Mutating a minibinder against a GrpB-like nucleotidyltransferase

The target is a GrpB-like predicted nucleotidyltransferase (UPF0157 family) from Alphaproteobacteria.

Target sequence: MRPIMLVDYDPQWPALFEQRSEAIGPLLGHPAEFHHIGSTAVPGLCAKPKLDIDGVLASNNARLDATEYLKEADYRLHGNLHGADRWTFTKDEKPYGTRLYLCLPDNEAHEQRLLFRDYLRAHPEFAAGYAILKRRLAKEAKGNWDHYAGGKSDFVADILCRAKADRRQINEVIQY

Starting binder sequence: QSLFADLDRDDFQILLTKFRNYRGYLENRRRGDDDDDDDGFYASERMLEALLRYMDRHGIDDEEAREVRRALRAMR

Structure prediction before any mutation:
């Protein structure tokens, strides 16, 4: 039984994201936009010790090509794990592992990751509350990954709803 | 007061997307403990109840509504 590990925010995570994106880009055979997502993209937020990166490719053919090239570069393909048309790849590396997600433009799951990240970046008190929640859940789960992931789902959904509501208010102000 | 008590159409769509991702996760559960980032692919009992209330209010009783009911029963 393996405990769920959370580490304190590492100020080197943004630089590591840039380094890894620069290393991944040439592998894909096609241009991609890379986005740092997840808890490691939010200053001050504890996270599992793996970087989460979205890579956006312009077409499904580009994604299929990139998939084969990534497998040749020691990325492990896990597939379209959540049925969200966002394909998961992992690579064990130091100091933190990489989780790379390939998707197409306008992918809804990708857009929600950006909304979540951006909202927590703008609202440090919610990020702090999330850190407290995650540490409590990791302790309570005693290695049960479904309990950990399930226990934070309401918080994530609440943040997305808040982020969407704020966008509507901003758009109304801009129009005047 | 409930976090999701009064879904509007936009909030419903957000939660429905979470349920669809959760269903995709359940179908691929055998991949071990390699969960992804801090996304919301998991669904909670509270979230599923809110989806069903919205669906009931708007007369949505399709296969997806039945899937939400099944998922809720499985959590209980």
């Amino acid at each position: 039984m393996r405990p769920i590990m959370l580490v304190d925010y590492d100020p080197q995570w943004p630089a590591l994201f840039e380094q890894r994106s620069e290393a991944i880009g040439p592998l894909l055979g096609h241009p991609a936009e890379f986005h740092h997502i997840g808890s490691t993209a939010v200053p001050g937020l504890c996270a599992k010790p793996k970087l989460d990166i979205d890579g956006v490719l312009a077409s499904n053919n580009a994604r299929l090509d990139a998939t084969e090239y990534l497998k040749e570069a020691d990325y492990r393909l896990h597939g379209n794990l959540h049925g969200a048309d966002r394909w998961t790849f992992t690579k064990d590396e130091k100091p933190y592992g990489t989780r790379l997600y390939l998707c197409l433009p306008d992918n809804e799951a990708h857009e929600q990751r950006l909304l979540f990240r951006d909202y927590l970046r703008a609202h440090p008190e919610f990020a702090a509350g999330y850190a407290i929640l995650k540490r409590r859940l990791a302790k309570e789960a005693k290695g049960n990954w479904d309990h950990y992931a399930g226990g934070k789902s309401d918080f994530v959904a609440d943040i997305l709803c808040r982020a969407k509501a704020d966008r509507r208010q901003i758009n109304e102000v801009i129009q005047y | 007061q409930s976090l999701f008590a009064d879904l509007d159409r936009d909030d419903f769509q957000i939660l429905l997307t979470k349920f669809r991702n959760y269903r995709g996760y359940l179908e691929n559960r055998r991949r071990g403990d390699d969960d992804d980032d801090d996304d919301g692919f998991y669904a909670s009992e509270r979230m599923l109840e809110a989806l069903l209330r919205y669906m009931d209010r708007h007369g949505i009783d399709d296969e997806e509504a039945r899937e939400v009911r099944r998922a809720l029963r499985a959590m209980r």

All structures and outcomes described here are model predictions, and none has been checked by experiment.

1. The first mutant is R20Y/D36E. Binder Arg20, in helix 1, grazes target His82, while loop residue Asp36 packs against His82 and hydrogen-bonds to it and to target Arg99. Predicted affinity is essentially unchanged, so the starting design remains the parent sequence. Tyr20 stays peripheral and Glu36 keeps only the His82 hydrogen bond, suggesting that the lost contacts matter little.

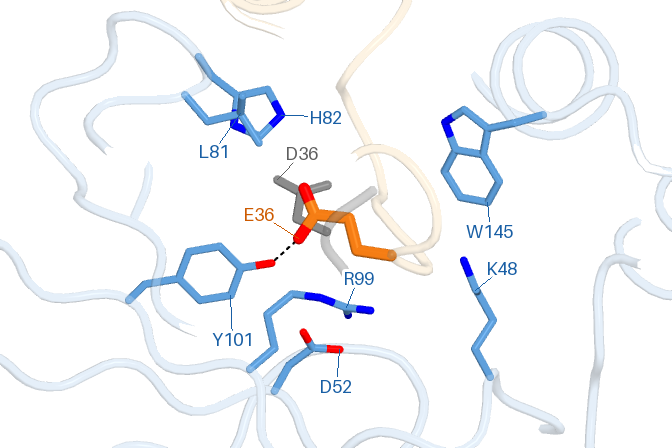
D36E near target His82 and Arg99, with the old side chain gray, the new one orange and target residues blue. These views use one predicted model apiece and draw its polar contacts as dashes; some don't hold up in repeat predictions, and the text doesn't count them.

2. F4L changes a loop phenylalanine that rests on target Asp154 and Ala157. Predicted affinity decreases sharply, and the mutation is discarded. The model finds no reliable binding arrangement. Leucine is also hydrophobic, so the broad, flat ring is probably what suits this helical surface.

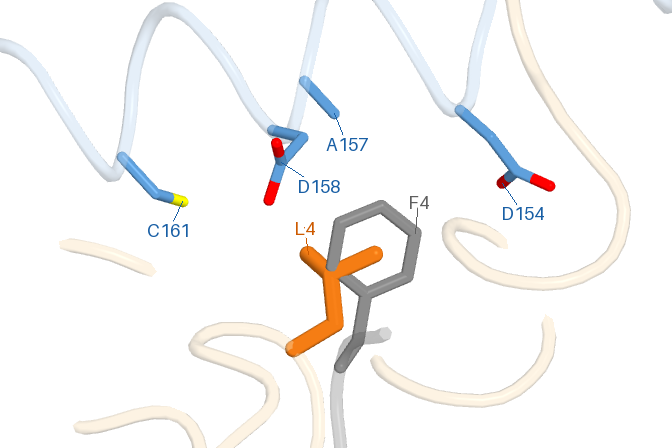
F4L beside target Asp154 and Ala157.

3. In I14V/A43V/R46S/R70A, binder Ile14 lies against target Leu160, Cys161 and Lys164, Ala43 brushes Ser153, and Arg46 forms a salt bridge with Asp154; Arg70 has no lasting contact. The mutant ranks level with the parent sequence and is not kept. Both valines preserve the old contacts, and Ser46 hydrogen-bonds to Asp154, so the salt bridge appears replaceable.

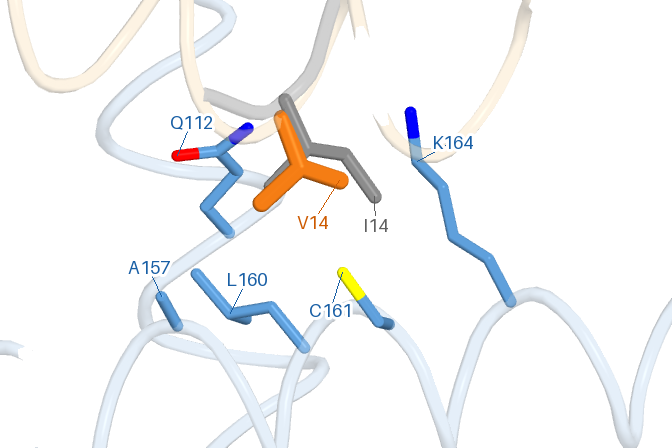
I14V with target Leu160, Cys161 and Lys164.

4. S44T adds a methyl group to a loop serine that hydrogen-bonds to target Asp154. The mutant is less likely to bind, by the model, and is dropped. It cannot be placed with confidence. Threonine retains a hydroxyl, so its branch may crowd the site or distort the loop.

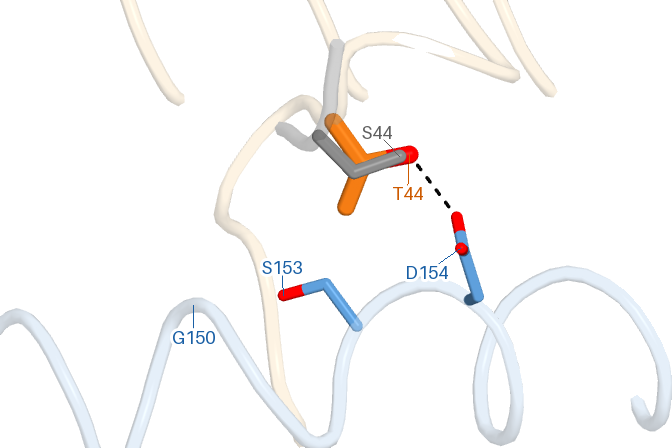
S44T near target Ser153 and Asp154.

5. T17V/N21E alters helix 1, where Thr17 hydrogen-bonds to target Glu108 and touches Gln112, and Asn21 lies against His82. Predicted affinity increases greatly, and this becomes the parent sequence. Val17 packs against Glu108 and Gln112. Glu21 contacts His82 and Ala84 and pairs with target Arg113, which loses its salt bridge to binder Asp37. An acid held on a helix may be a steadier partner than one on a loop, although the two mutations cannot be credited separately.

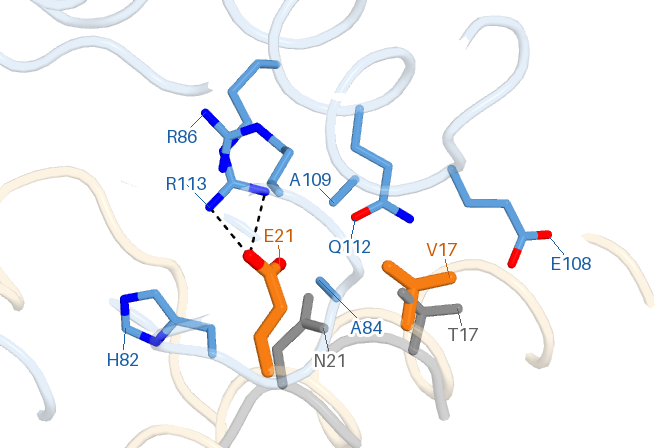
T17V and N21E with target His82, Glu108, Gln112 and Arg113.

6. Y25L replaces a helix 1 tyrosine that touches target His82 and hydrogen-bonds to Asp146. The prediction barely moves, and the parent sequence stands. Leu25 still packs against His82, which suggests that the hydrogen bond is dispensable.

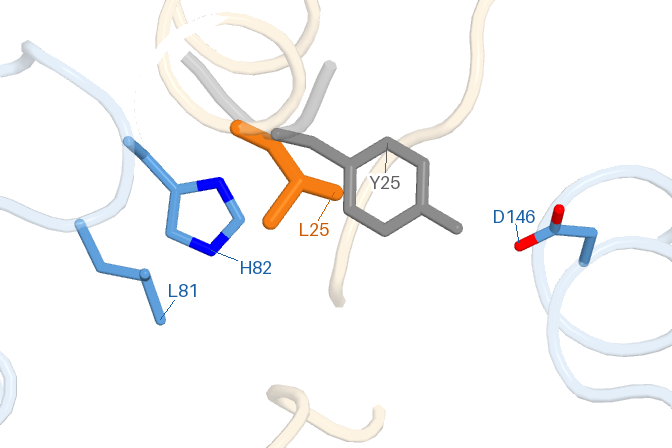
Y25L near target His82 and Asp146.

7. K18M removes a helix 1 lysine whose positive charge sits close to target Arg113. Predicted affinity is higher, and the mutation is carried forward. Met18 settles against target Val156, Ala157 and Leu160. This single change probably both relieves repulsion and covers a hydrophobic patch with a flexible, nonpolar side chain.

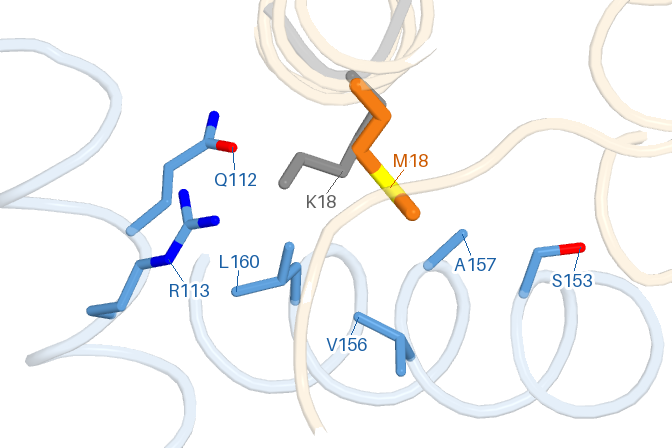
K18M with target Arg113, Val156, Ala157 and Leu160.

8. F4Y adds a hydroxyl to the binder ring lying on target Asp154 and Ala157. The mutant comes out even in the prediction and is not adopted. Tyr4 keeps both contacts and gains a hydrogen bond to Asp154, perhaps merely replacing one to water. Together with F4L, this suggests that the ring is the important feature.

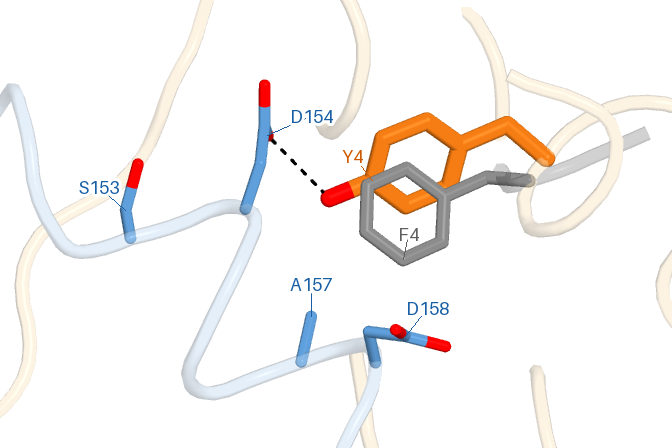
F4Y beside target Asp154 and Ala157.

9. E21R/S44F changes Glu21, which contacts target His82, Ala84 and Arg113, and Ser44, which hydrogen-bonds to Asp154. The mutant ranks far lower and is rejected. No dependable complex emerges. Binder Arg21 would face a like charge, and Phe44 would put a large ring where even threonine is poorly tolerated; either could be responsible.

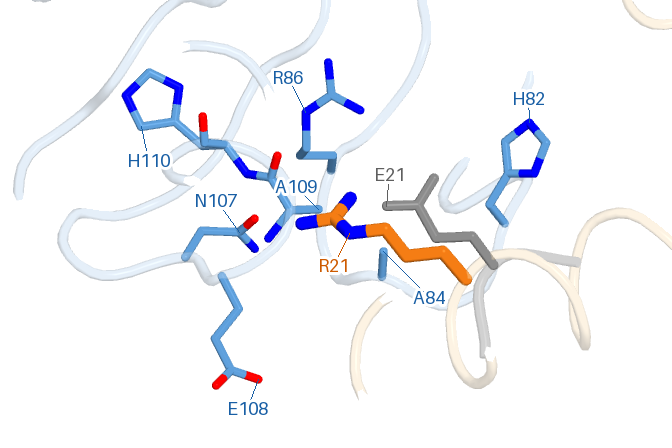
E21R, overlaid on the parent sequence's pose, near target His82, Ala84 and Arg86.

10. F4Y/R29L revisits the ring on target Asp154 and Ala157 and replaces helix 1 residue Arg29, which pairs with target Asp146. Predicted affinity holds steady, and neither mutation is kept. Tyr4 behaves as before, while Leu29 makes no persistent contact. Since F4Y alone is neutral, the Asp146 salt bridge seems to contribute little.

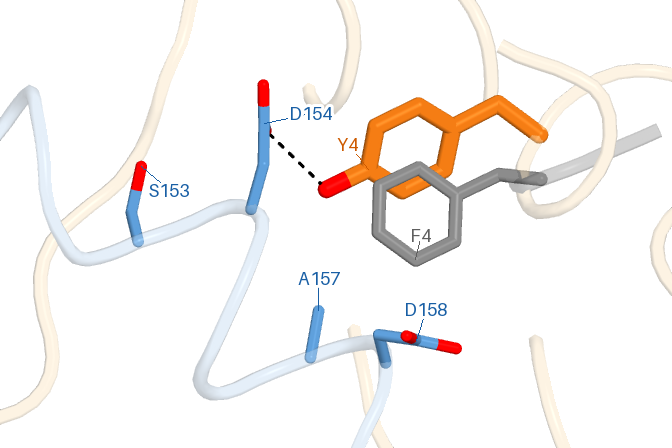
F4Y with target Ser153, Asp154 and Ala157.

11. In L3K/D10N, loop residue Leu3 touches target Asp158, and Asp10, in helix 1, packs against target Lys164 and pairs with Arg168. The ranking is about the same, leaving the parent sequence in place. Lys3 still touches Asp158, and Asn10 rests against Arg168 without a salt bridge. That charge pair may be too exposed to water to add much.

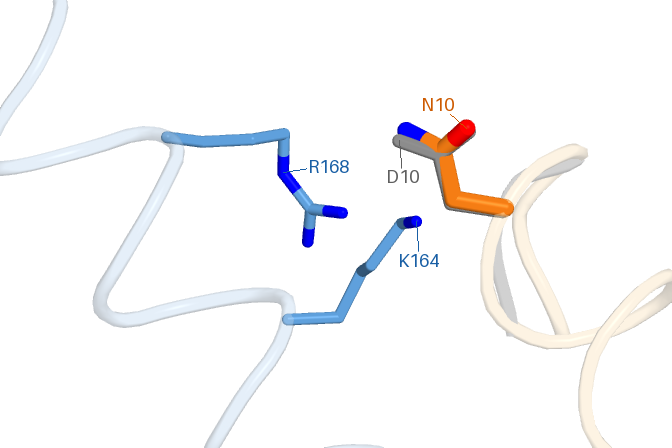
D10N near target Lys164 and Arg168.

12. D34S/D36P/A43V/E67R changes three loop residues and one in helix 3. Asp34 pairs with target Arg2, the Asp36 backbone hydrogen-bonds to Lys48, Ala43 skims Ser153, and Glu67 has no regular partner. The mutant comes out ahead in the prediction and becomes the parent sequence. Ser34 and Val43 only graze the target, and Pro36 and Arg67 make no stable contact. However, binder Asn28, Asp37 and Asp38 gain hydrogen bonds to target Asn80, Lys48 and His82, respectively, as some other bonds are lost. Proline and reduced charge may help the acidic loop settle, but no mutation is isolated.

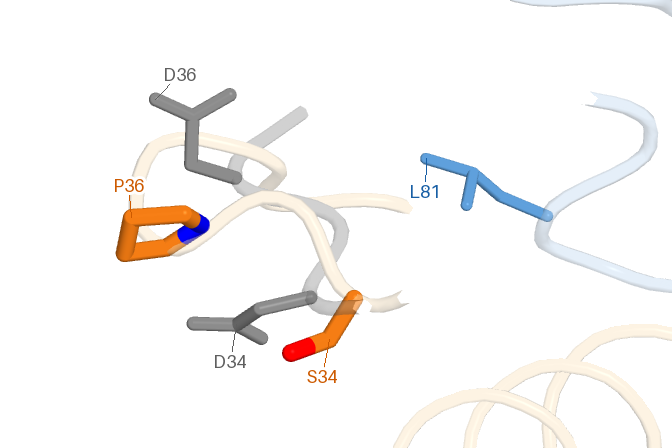
D34S and D36P near target Leu81, with the old binder superimposed on the new pose.

13. M18Y/E21D changes the methionine on target Val156, Ala157 and Leu160 and the glutamate contacting His82 and Arg113. Predicted affinity is much lower, so both mutations are discarded. Tyr18 trades Ala157 for Ser153, while Asp21 keeps the salt bridge but loses its backbone hydrogen bond to His82. A rigid ring or a shorter acid may displace the helix, though these modest contact changes do not fully explain the loss.

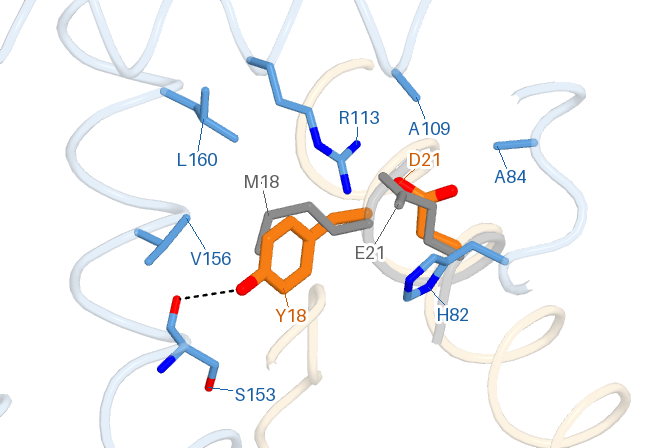
M18Y and E21D with target His82, Arg113, Val156 and Leu160.

14. In Q1I/I14A/V17Y/Y42M, Gln1 has no consistent contact, Ile14 covers target Leu160, Cys161 and Lys164, Val17 touches Glu108 and Gln112, and loop residue Tyr42 rests on Ala149. The mutant falls far behind in the prediction and is set aside. Ile1 stays free and Met42 retains Ala149, but Ala14 reaches only Lys164. Tyr17 leaves Gln112 and hydrogen-bonds to the backbone of target Ala109. Lost packing at position 14 and extra bulk at 17 are both plausible causes.

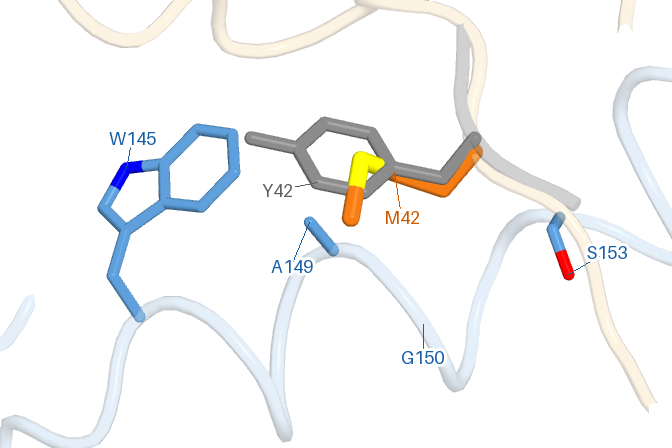
Y42M near target Trp145 and Ala149.

15. R20L/E21N replaces Arg20, at the fringe of target His82, and Glu21, which contacts His82 and pairs with Arg113. Predicted affinity decreases, and the parent sequence is retained. Leu20 remains marginal, while Asn21 only brushes target Ala84, Ala109 and Arg113. Because position 20 tolerated tyrosine earlier, losing the glutamate is the likelier cause.

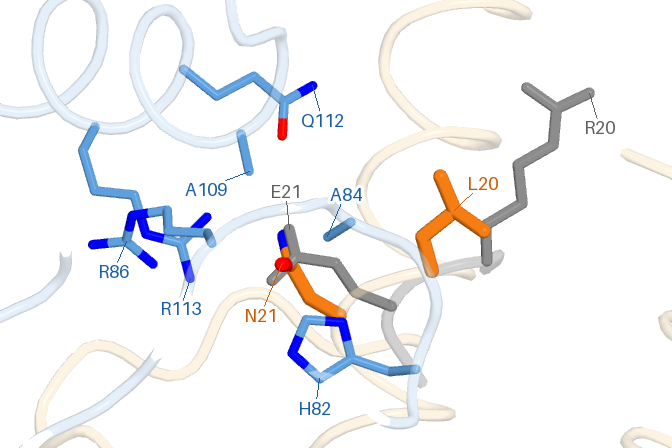
R20L and E21N near target His82, Ala84 and Arg113.

16. D39G removes a loop side chain with no sustained target contact. Predicted affinity stays much the same, and the mutation is not kept. Gly39 lightly touches target Lys48, Tyr101 and Arg113, and binder Asp37 gains a salt bridge to Lys48. Added flexibility may offset these gains.

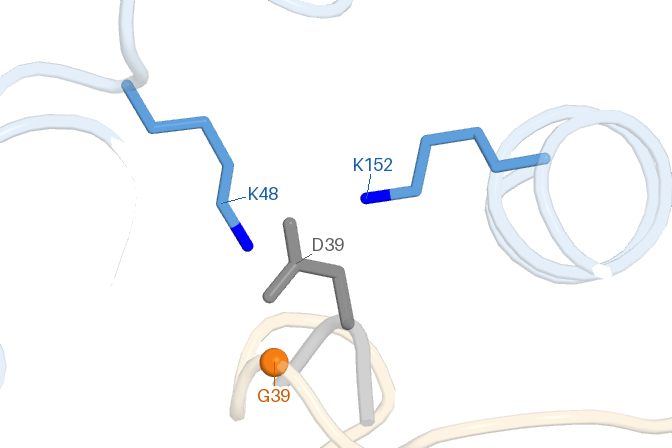
D39G near target Lys48 and Lys152.

The best design overall is mutant 12, which carries T17V/K18M/N21E/D34S/D36P/A43V/E67R. It ranks far higher than the starting design, and its interface is predicted with confidence.

Final binder sequence: QSLFADLDRDDFQILLVMFREYRGYLENRRRGDSDPDDDGFYVSERMLEALLRYMDRHGIDDEEARRVRRALRAMR

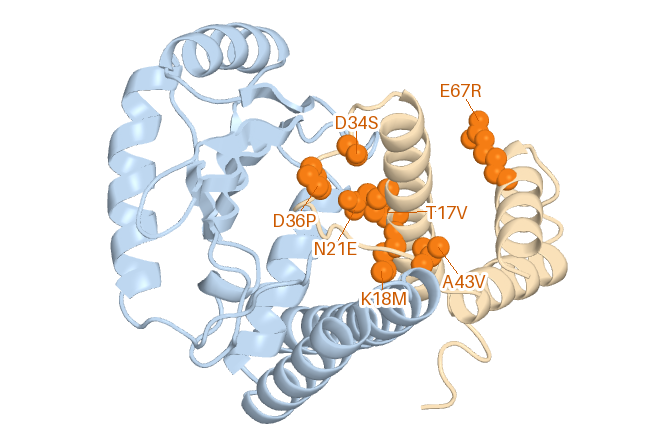
The final complex, with the target pale blue, the binder pale orange and side chains that differ from the start as orange spheres.

Against this target, the predictions favor nonpolar cover for the helix bearing target Val156, Ala157, Leu160 and Cys161. The binder supplies it with an aromatic ring at position 4, isoleucine or valine at 14 and methionine at 18, supported by Phe41 and Met47. They also favor glutamate at binder position 21, reaching target His82 and Arg113, together with a compact valine at 17 against Glu108 and Gln112. Binder position 44 is best left as a small serine hydrogen-bonded to target Asp154. Fewer acids and a proline in the loop at 34–36 are favored as part of a combined change, while the salt bridges from binder positions 10, 29 and 46 appear optional.

The predictions argue against leucine at binder position 4, lysine at 18 and larger side chains at 44. With less certainty, because they appear only in combinations, they also disfavor alanine at 14, tyrosine at 17 or 18, and a shorter, neutral or positive residue at 21.